# Reviewing a minibinder against an HTH merR-type domain-containing protein

A phenylalanine partway along a helix is the only aromatic residue at this site on the target, an HTH merR-type domain-containing protein. Aliphatic side chains lead up to it, and small and charged residues follow. Every structure and binding effect described here is computed, not measured.

Target sequence: MSLSEIKQLVSVAFQAGRMDAQFEMGLRSDRIRRKDAECYLASKGFEKQMIDKWVKNRLMKEYVGDSKNSPRYYSLKEINELVVSCQIKKMII

Starting minibinder, 89 residues: SEFEKLSEKQQEFVIAALSGDAELIEKLPIIARNIIKVIKIIEKAAKDFSKEEREELIKFAEEELKNAEDYSESSKLGMKILIEMLKNL

In silico complex, binder last:
Amino acid sequence: MSLSEIKQLVSVAFQAGRMDAQFEMGLRSDRIRRKDAECYLASKGFEKQMIDKWVKNRLMKEYVGDSKNSPRYYSLKEINELVVSCQIKKMII
Amino acid sequence: SEFEKLSEKQQEFVIAALSGDAELIEKLPIIARNIIKVIKIIEKAAKDFSKEEREELIKFAEEELKNAEDYSESSKLGMKILIEMLKNL
């Protein structure tokens, strides 16, 4: 790997910790609706059906409330962890 | 020592990172696991760098750490481990 590629890898891997720290401090809401999750994934270059694949493969959880037609929620933290892991994998493979 | 001043979670991270023990690493949050993976990849790649290239990478990492006050403790600790590893190559 070149020096330039290594600098990019450092930036992606370590700056992801800023978002994680924001969740720990309560500065960012974790639970988001399906449309917001799809929008976030699209902004990162992922197809919206990736959510279904990740849930099916038990890589992330789908949260459902207790009432009749409760909306489905997803964890932005879990999504971000998967996104960052995929970005890192693309850079080293 | 600096290690003994760390919290238990921070100590677990350092031990996992330095040992490379898969069982210890698997207990960590995924962001911390990614950081350790990246440190090991950089260690292997940087062995082939010139002294000047390693020094440039050290300066880059030190600048990133300087601007990382709002980062998680794992990220900051991982950057410090990376810098020390690069200095000792």

That phenylalanine, target F14, meets binder I35, Y71 and M79. Binder I42, F49, L57 and F60 cover the hydrophobic stretch of target L3, I6 and V10, while binder E56 and D70 form salt bridges with target K7 and R18. The binder's helix 3 also runs along a second target helix, from E81 to I92. Each mutant is made from, and compared with, the best design so far, called the working design.

## 1. F49->L, E53->Y, D70->L and M79->G

With F49->L, E53->Y, D70->L and M79->G, the modelled interaction gets weaker, and the starting design stays. Beforehand, binder F49 rests against target L3 and I6, E53 grazes L3, D70 pairs with R18, and M79 covers V10 and F14. The mutant cannot be placed reliably, so its contacts are unknown. Losing the charge pair or the methionine's bulk could each be costly.

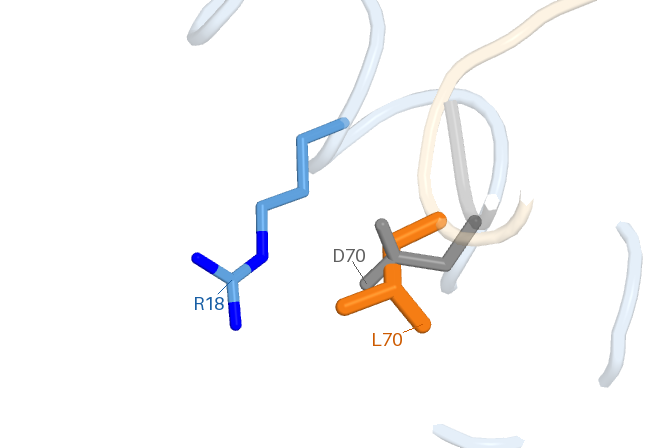
Binder D70->L beside target R18, with the old side chain gray, the new one orange and the target residue blue. Only one of the repeated predictions is pictured each time, with dashes for its possible hydrogen bonds; the text follows the consensus of the predictions, so the two can differ.

## 2. I41->T

I41->T, in helix 3, strengthens the modelled interaction and enters the working design. Both side chains touch target I92. Elsewhere, binder I31 gains target A16 and binder K37 gains I92, while binder E56 loses its packing against target K7 and binder S75 its hydrogen bond to the F14 backbone. The smaller threonine may let helix 3 settle differently.

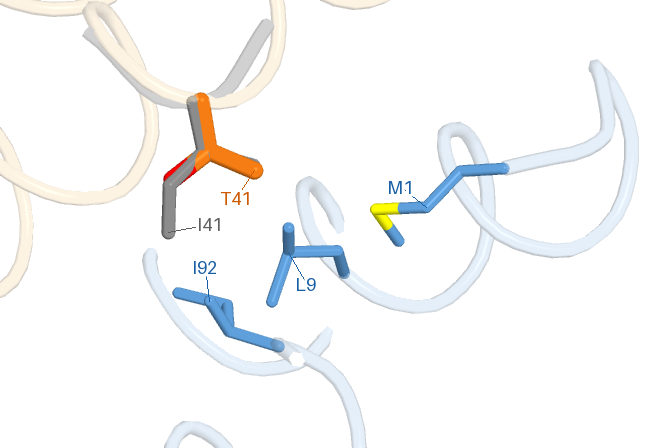
Binder I41->T with target M1, L9 and I92.

## 3. I42->T

The neighbouring substitution I42->T leaves the modelled interaction essentially unchanged and is not kept. Threonine touches target I6 as isoleucine does, and binder V38, T41 and A45 pick up target V10, L9 and I6, respectively. Closer packing along the helix may offset the hydrophobic surface given up.

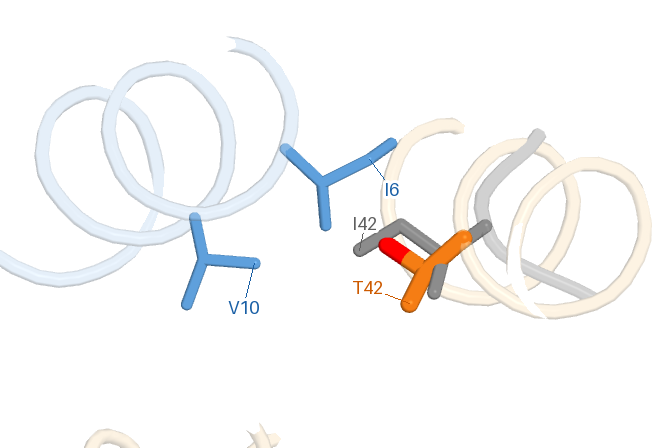
Binder I42->T with target I6 and V10.

## 4. I30->L and I31->F

The modelled interaction gets stronger with I30->L and I31->F, and both are carried forward. Early in helix 3, binder I30 only skims target E81 and S85, whereas leucine lies against them and target L82. Binder F31 keeps the contacts with target A16, D20 and E81 and adds G17. Glycine leaves a helix's backbone exposed, which plausibly suits a flat ring, although either substitution could supply the gain.

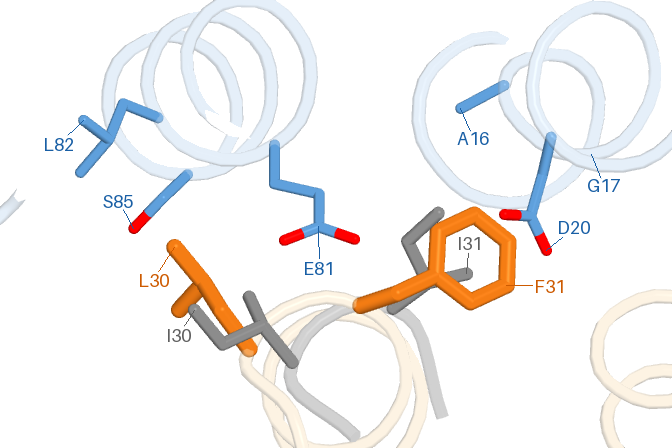
Binder I30->L and I31->F among target A16, G17, D20, E81, L82 and S85.

## 5. I42->L, L57->K and S75->K

Combining I42->L, L57->K and S75->K makes the modelled interaction much weaker. In the working design, binder I42 touches target I6, L57 in helix 4 covers L3 and I6, and S75 in helix 5 hydrogen-bonds to the F14 backbone. No trustworthy arrangement emerges for the mutant. Lysine seems a poor match for either a hydrophobic patch or a serine's small space, but the cause is not isolated.

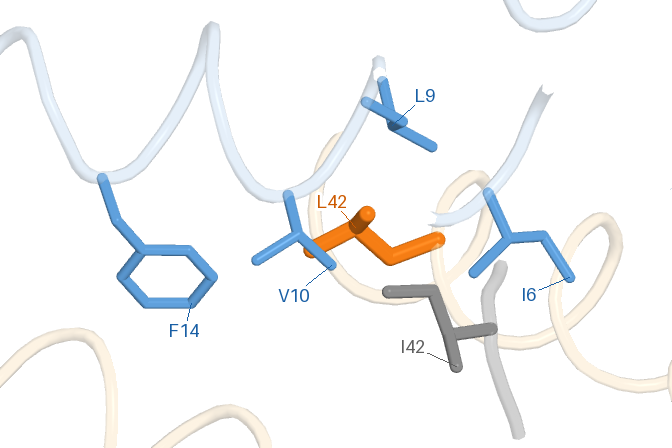
Binder I42->L, with the mutant laid onto the earlier design's pose, near target I6, L9, V10 and F14.

## 6. S1->N, L30->V, F31->D and N34->Y

S1->N, L30->V, F31->D and N34->Y together weaken the modelled interaction sharply. The mutant's placement is uncertain, leaving only the old contacts to go on. Binder S1 has no lasting partner, but L30, F31 and N34 all engage target E81, and N34 also hydrogen-bonds to target S85. Aspartate at 31 would face acidic target D20 and E81, and tyrosine may be too large to replace the asparagine.

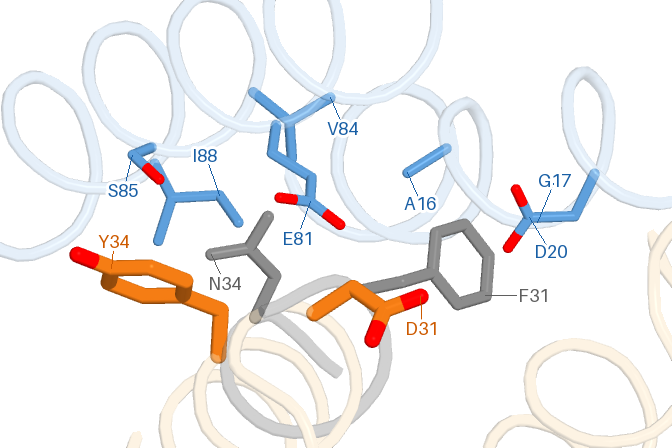
Binder N34->Y and F31->D with target A16, G17, D20, E81, V84, S85 and I88.

## 7. K40->R, I42->T and E69->G

K40->R, I42->T and E69->G give a stronger modelled interaction, and all join the working design. Binder positions 40 and 69 have no persistent target contact before or after, and 42 stays against target I6. Binder N34, V38 and T41 gain target V84, V10 and L9, though binder E64 loses its hydrogen bond to target Q15. I42->T alone is neutral in mutant 3, so the benefit may depend on its companions or on the newer L30 and F31.

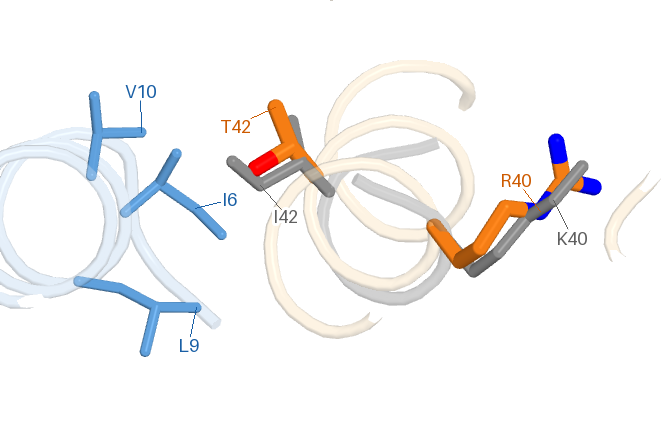
Binder I42->T and K40->R with target I6, L9 and V10.

## 8. L30->F, A45->N and F60->K

Under L30->F, A45->N and F60->K, the modelled interaction becomes far weaker. Binder F30 keeps target E81 but trades L82 for S85. N45 adds a hydrogen bond to the backbone of target M1. K60, in helix 4, hydrogen-bonds to target S11 but gives up V10 and brings a positive charge beside target K7. The new polar contacts apparently fail to repay the lost hydrophobic ones.

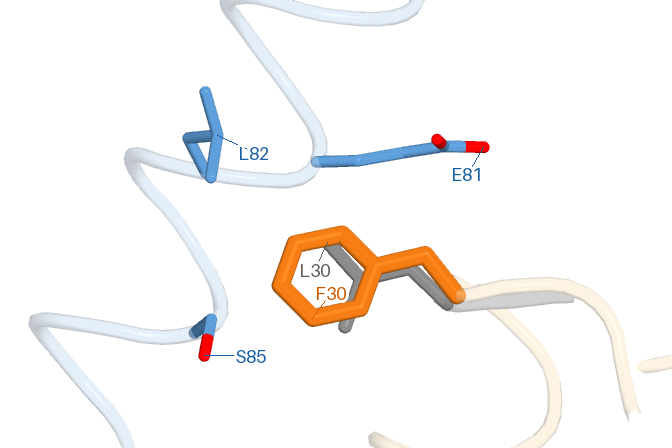
Binder L30->F with target E81, L82 and S85.

## 9. L30->W and Y71->T

Pairing L30->W with Y71->T greatly weakens the modelled interaction. From its loop, binder Y71 spreads across target F14, Q15, G17 and R18, whereas threonine merely brushes A21. Binder W30 reaches target V84 in place of L82, and neighbouring F31 loses target A16, G17 and E81. Both aromatic footholds are disturbed, so either substitution could be responsible.

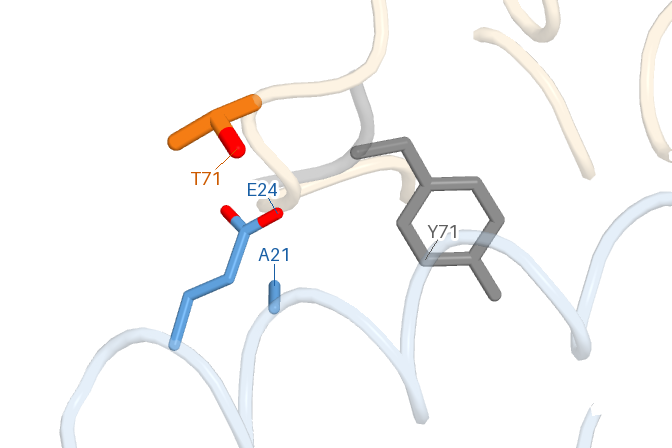
Binder Y71->T, with the old binder laid onto the new pose, near target A21 and E24.

## 10. T41->I and E64->M

T41->I with E64->M leaves the modelled interaction much weaker. Isoleucine keeps threonine's partners, target L9 and I92, and M64 in helix 4 settles against target V10 and S11, where glutamate only grazes S11 and Q15. Elsewhere, binder K37 leaves target I92 and binder S72 loses its hydrogen bond to target D20. The local contacts do not explain so large a drop, though these other losses suggest a shifted fit.

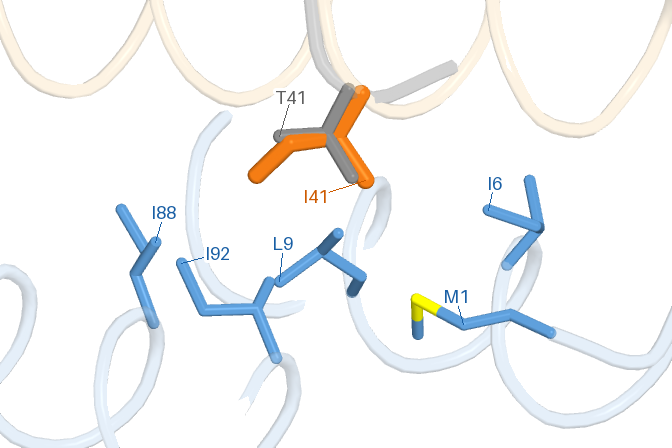
Binder T41->I with target M1, I6, L9, I88 and I92.

## 11. E12->L, A32->H, I36->V and D48->E

With E12->L, A32->H, I36->V and D48->E, the modelled interaction grows stronger, and this mutant becomes the working design. Binder position 12 lies in helix 1 and the others in helix 3. None holds a target contact before or after, so the contacts offer no explanation. An effect on the binder's own fold is possible.

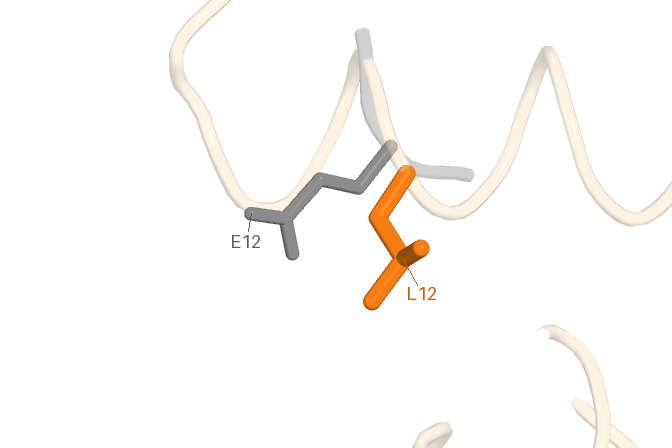
Binder E12->L, with no target residue close enough to be drawn.

## 12. F31->N, S75->L and G78->V

F31->N, S75->L and G78->V weaken the modelled interaction by a wide margin. Binder N31 hydrogen-bonds to target D20 but lacks the ring's contacts with G17 and E81. In helix 5, L75 exchanges serine's hydrogen bond to the backbone of target F14 for packing against F14, G17 and R18, and V78 also meets F14. Binder N34 loses its hydrogen bond to target E81. Added bulk around F14 seems unable to compensate and may itself crowd the interface.

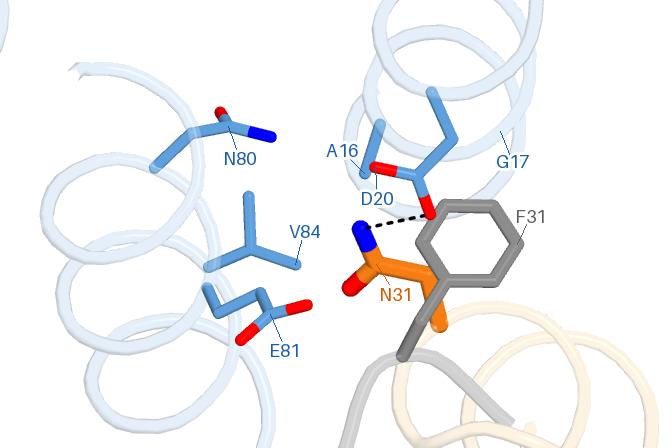
Binder F31->N with target A16, G17, D20, N80, E81 and V84.

## 13. F31->I, T41->K, A45->I and E64->F

The mutant carrying F31->I, T41->K, A45->I and E64->F has a far weaker modelled interaction. Binder I31 retains only target D20. K41 hydrogen-bonds to the backbone of target I92 but leaves L9. I45 adds target M1, and F64 reaches target F14 and Q15, while binder T42 and F49 both lose target I6. Reduced coverage at both ends of helix 3 probably outweighs the additions.

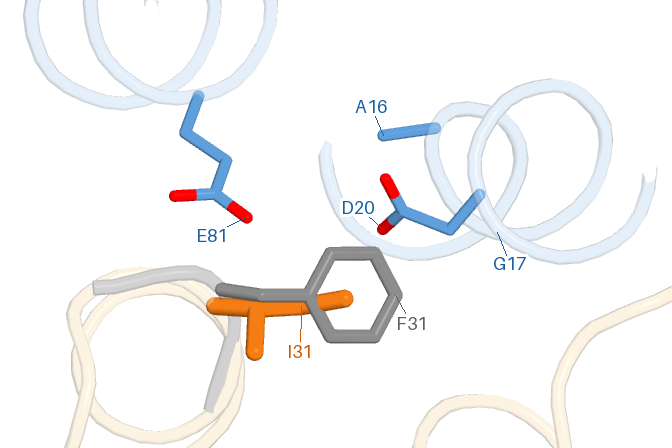
Binder F31->I with target A16, G17, D20 and E81.

## 14. N34->L, I35->L, F49->W and G78->V

After N34->L, I35->L, F49->W and G78->V, the modelled interaction is much weaker. Leucine at binder 34 cannot make asparagine's hydrogen bond to the backbone of target E81, and L35 shifts from target F14 to A13. W49 keeps target S2, L3 and I6 and adds a hydrogen bond to the M1 backbone, while V78 finds no stable partner. Binder L30 also loses target E81 and L82, suggesting that the start of helix 3 is unseated.

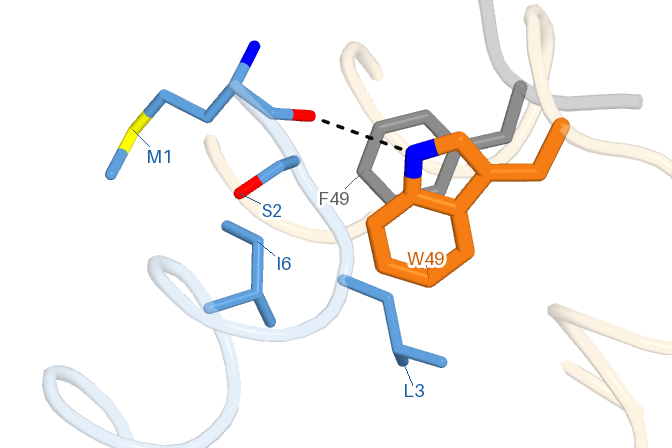
Binder F49->W with target M1, S2, L3 and I6.

## 15. E64->M

E64->M alone makes no appreciable difference to the modelled interaction and is not adopted. Methionine replaces a glancing contact with target S11 by packing against V10 and F14, but binder M79 loses V10, so coverage may simply be redistributed. This points to T41->I as the likelier liability in mutant 10, although the working design has since changed.

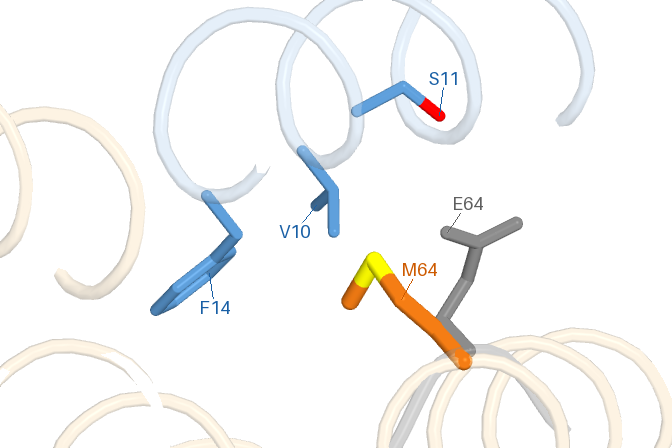
Binder E64->M with target V10, S11 and F14.

## 16. F31->M and N34->E

F31->M and N34->E bring a large weakening of the modelled interaction. Binder M31 lies against target E81 and V84, abandoning A16, G17 and D20. E34 hydrogen-bonds to target S85 instead of the E81 backbone. A flexible chain may not replace the ring's broad face, and a charged glutamate cannot donate a hydrogen bond as asparagine does. Their separate shares are unknown.

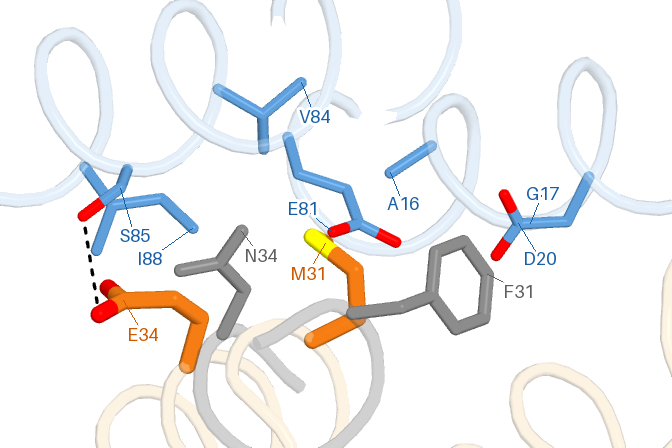
Binder F31->M and N34->E with target A16, G17, D20, E81, V84, S85 and I88.

## 17. L30->S, T41->I and T42->I

With L30->S, T41->I and T42->I, the modelled interaction gets far weaker. Binder S30 keeps target E81 but loses L82, I41 keeps target I92 but loses L9, and I42 still touches target I6. Binder K37 loses target I92, as in mutant 10, and binder V38 and M79 lose target V10. This fits a preference for threonine at 41, though shortening L30 may also matter.

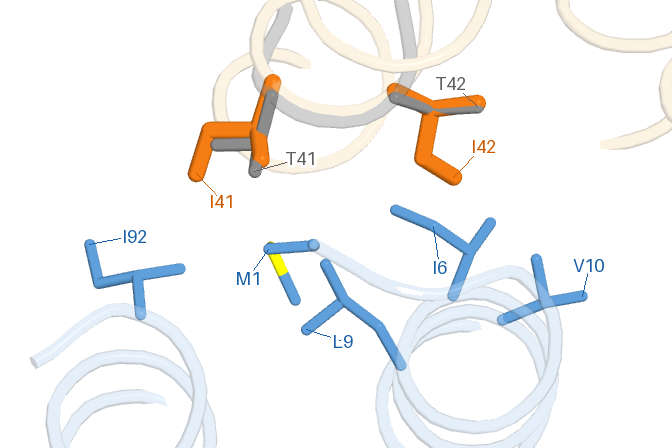
Binder T41->I and T42->I with target M1, I6, L9, V10 and I92.

## 18. T42->F and Y71->W

T42->F and Y71->W make the modelled interaction much weaker. Binder F42 extends from target I6 to L9 and V10, while W71 keeps target F14 and Q15 but loses G17 and R18. Binder F49, E53 and L82 let go of target S2, L3 and V10, respectively. The larger rings may hold neighbouring surfaces apart, but neither is tested alone.

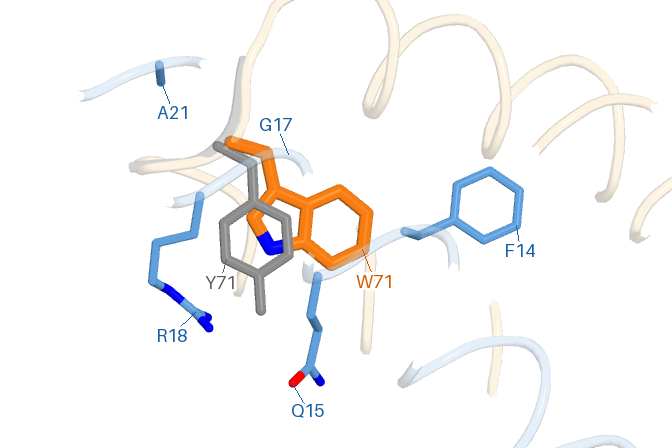
Binder Y71->W with target F14, Q15, G17, R18 and A21.

## The final design and what the target asks of a binder

The best design overall is mutant 11, whose modelled interaction is far stronger than the starting design's and whose interface is predicted with confidence. It carries E12->L, I30->L, I31->F, A32->H, I36->V, K40->R, I41->T, I42->T, D48->E and E69->G.

Final sequence: SEFEKLSEKQQLFVIAALSGDAELIEKLPLFHRNIVKVIRTTEKAAKEFSKEEREELIKFAEEELKNAGDYSESSKLGMKILIEMLKNL

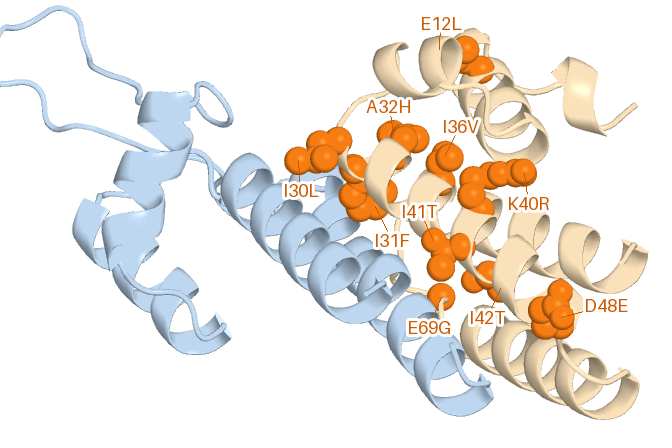
The whole final complex, with the target pale blue, the binder pale orange and side chains that differ from the start as orange spheres.

The predictions favor a binder whose helix 3 spans both target helices. It offers leucine at 30 for target E81 and L82, phenylalanine at 31 over target A16, G17 and D20, and asparagine at 34 for the target's E81 backbone. Further along, it uses compact side chains, V38, T41 and T42, against target I6, L9, V10, I88 and I92. Only threonine at 41 shows a benefit in isolation, and the other preferences are inferred from grouped substitutions or retained contacts.

Around target F14, the favored design keeps binder I35, Y71 and M79, with the small S72 and S75 hydrogen-bonding to the target backbone. Hydrophobic binder F49, L57 and F60 cover target L3, I6 and V10, and acidic binder E56 and D70 answer target K7 and R18. Binder position 64 accepts glutamate or methionine.

The predictions disfavor combinations that replace binder F31, N34 or Y71, put lysine at 57 or 60, or enlarge 41 or 75. Extra hydrogen bonds and bigger hydrophobic side chains repeatedly appear in mutants with weaker predicted binding, so a new contact is best judged by whether the existing fit survives it.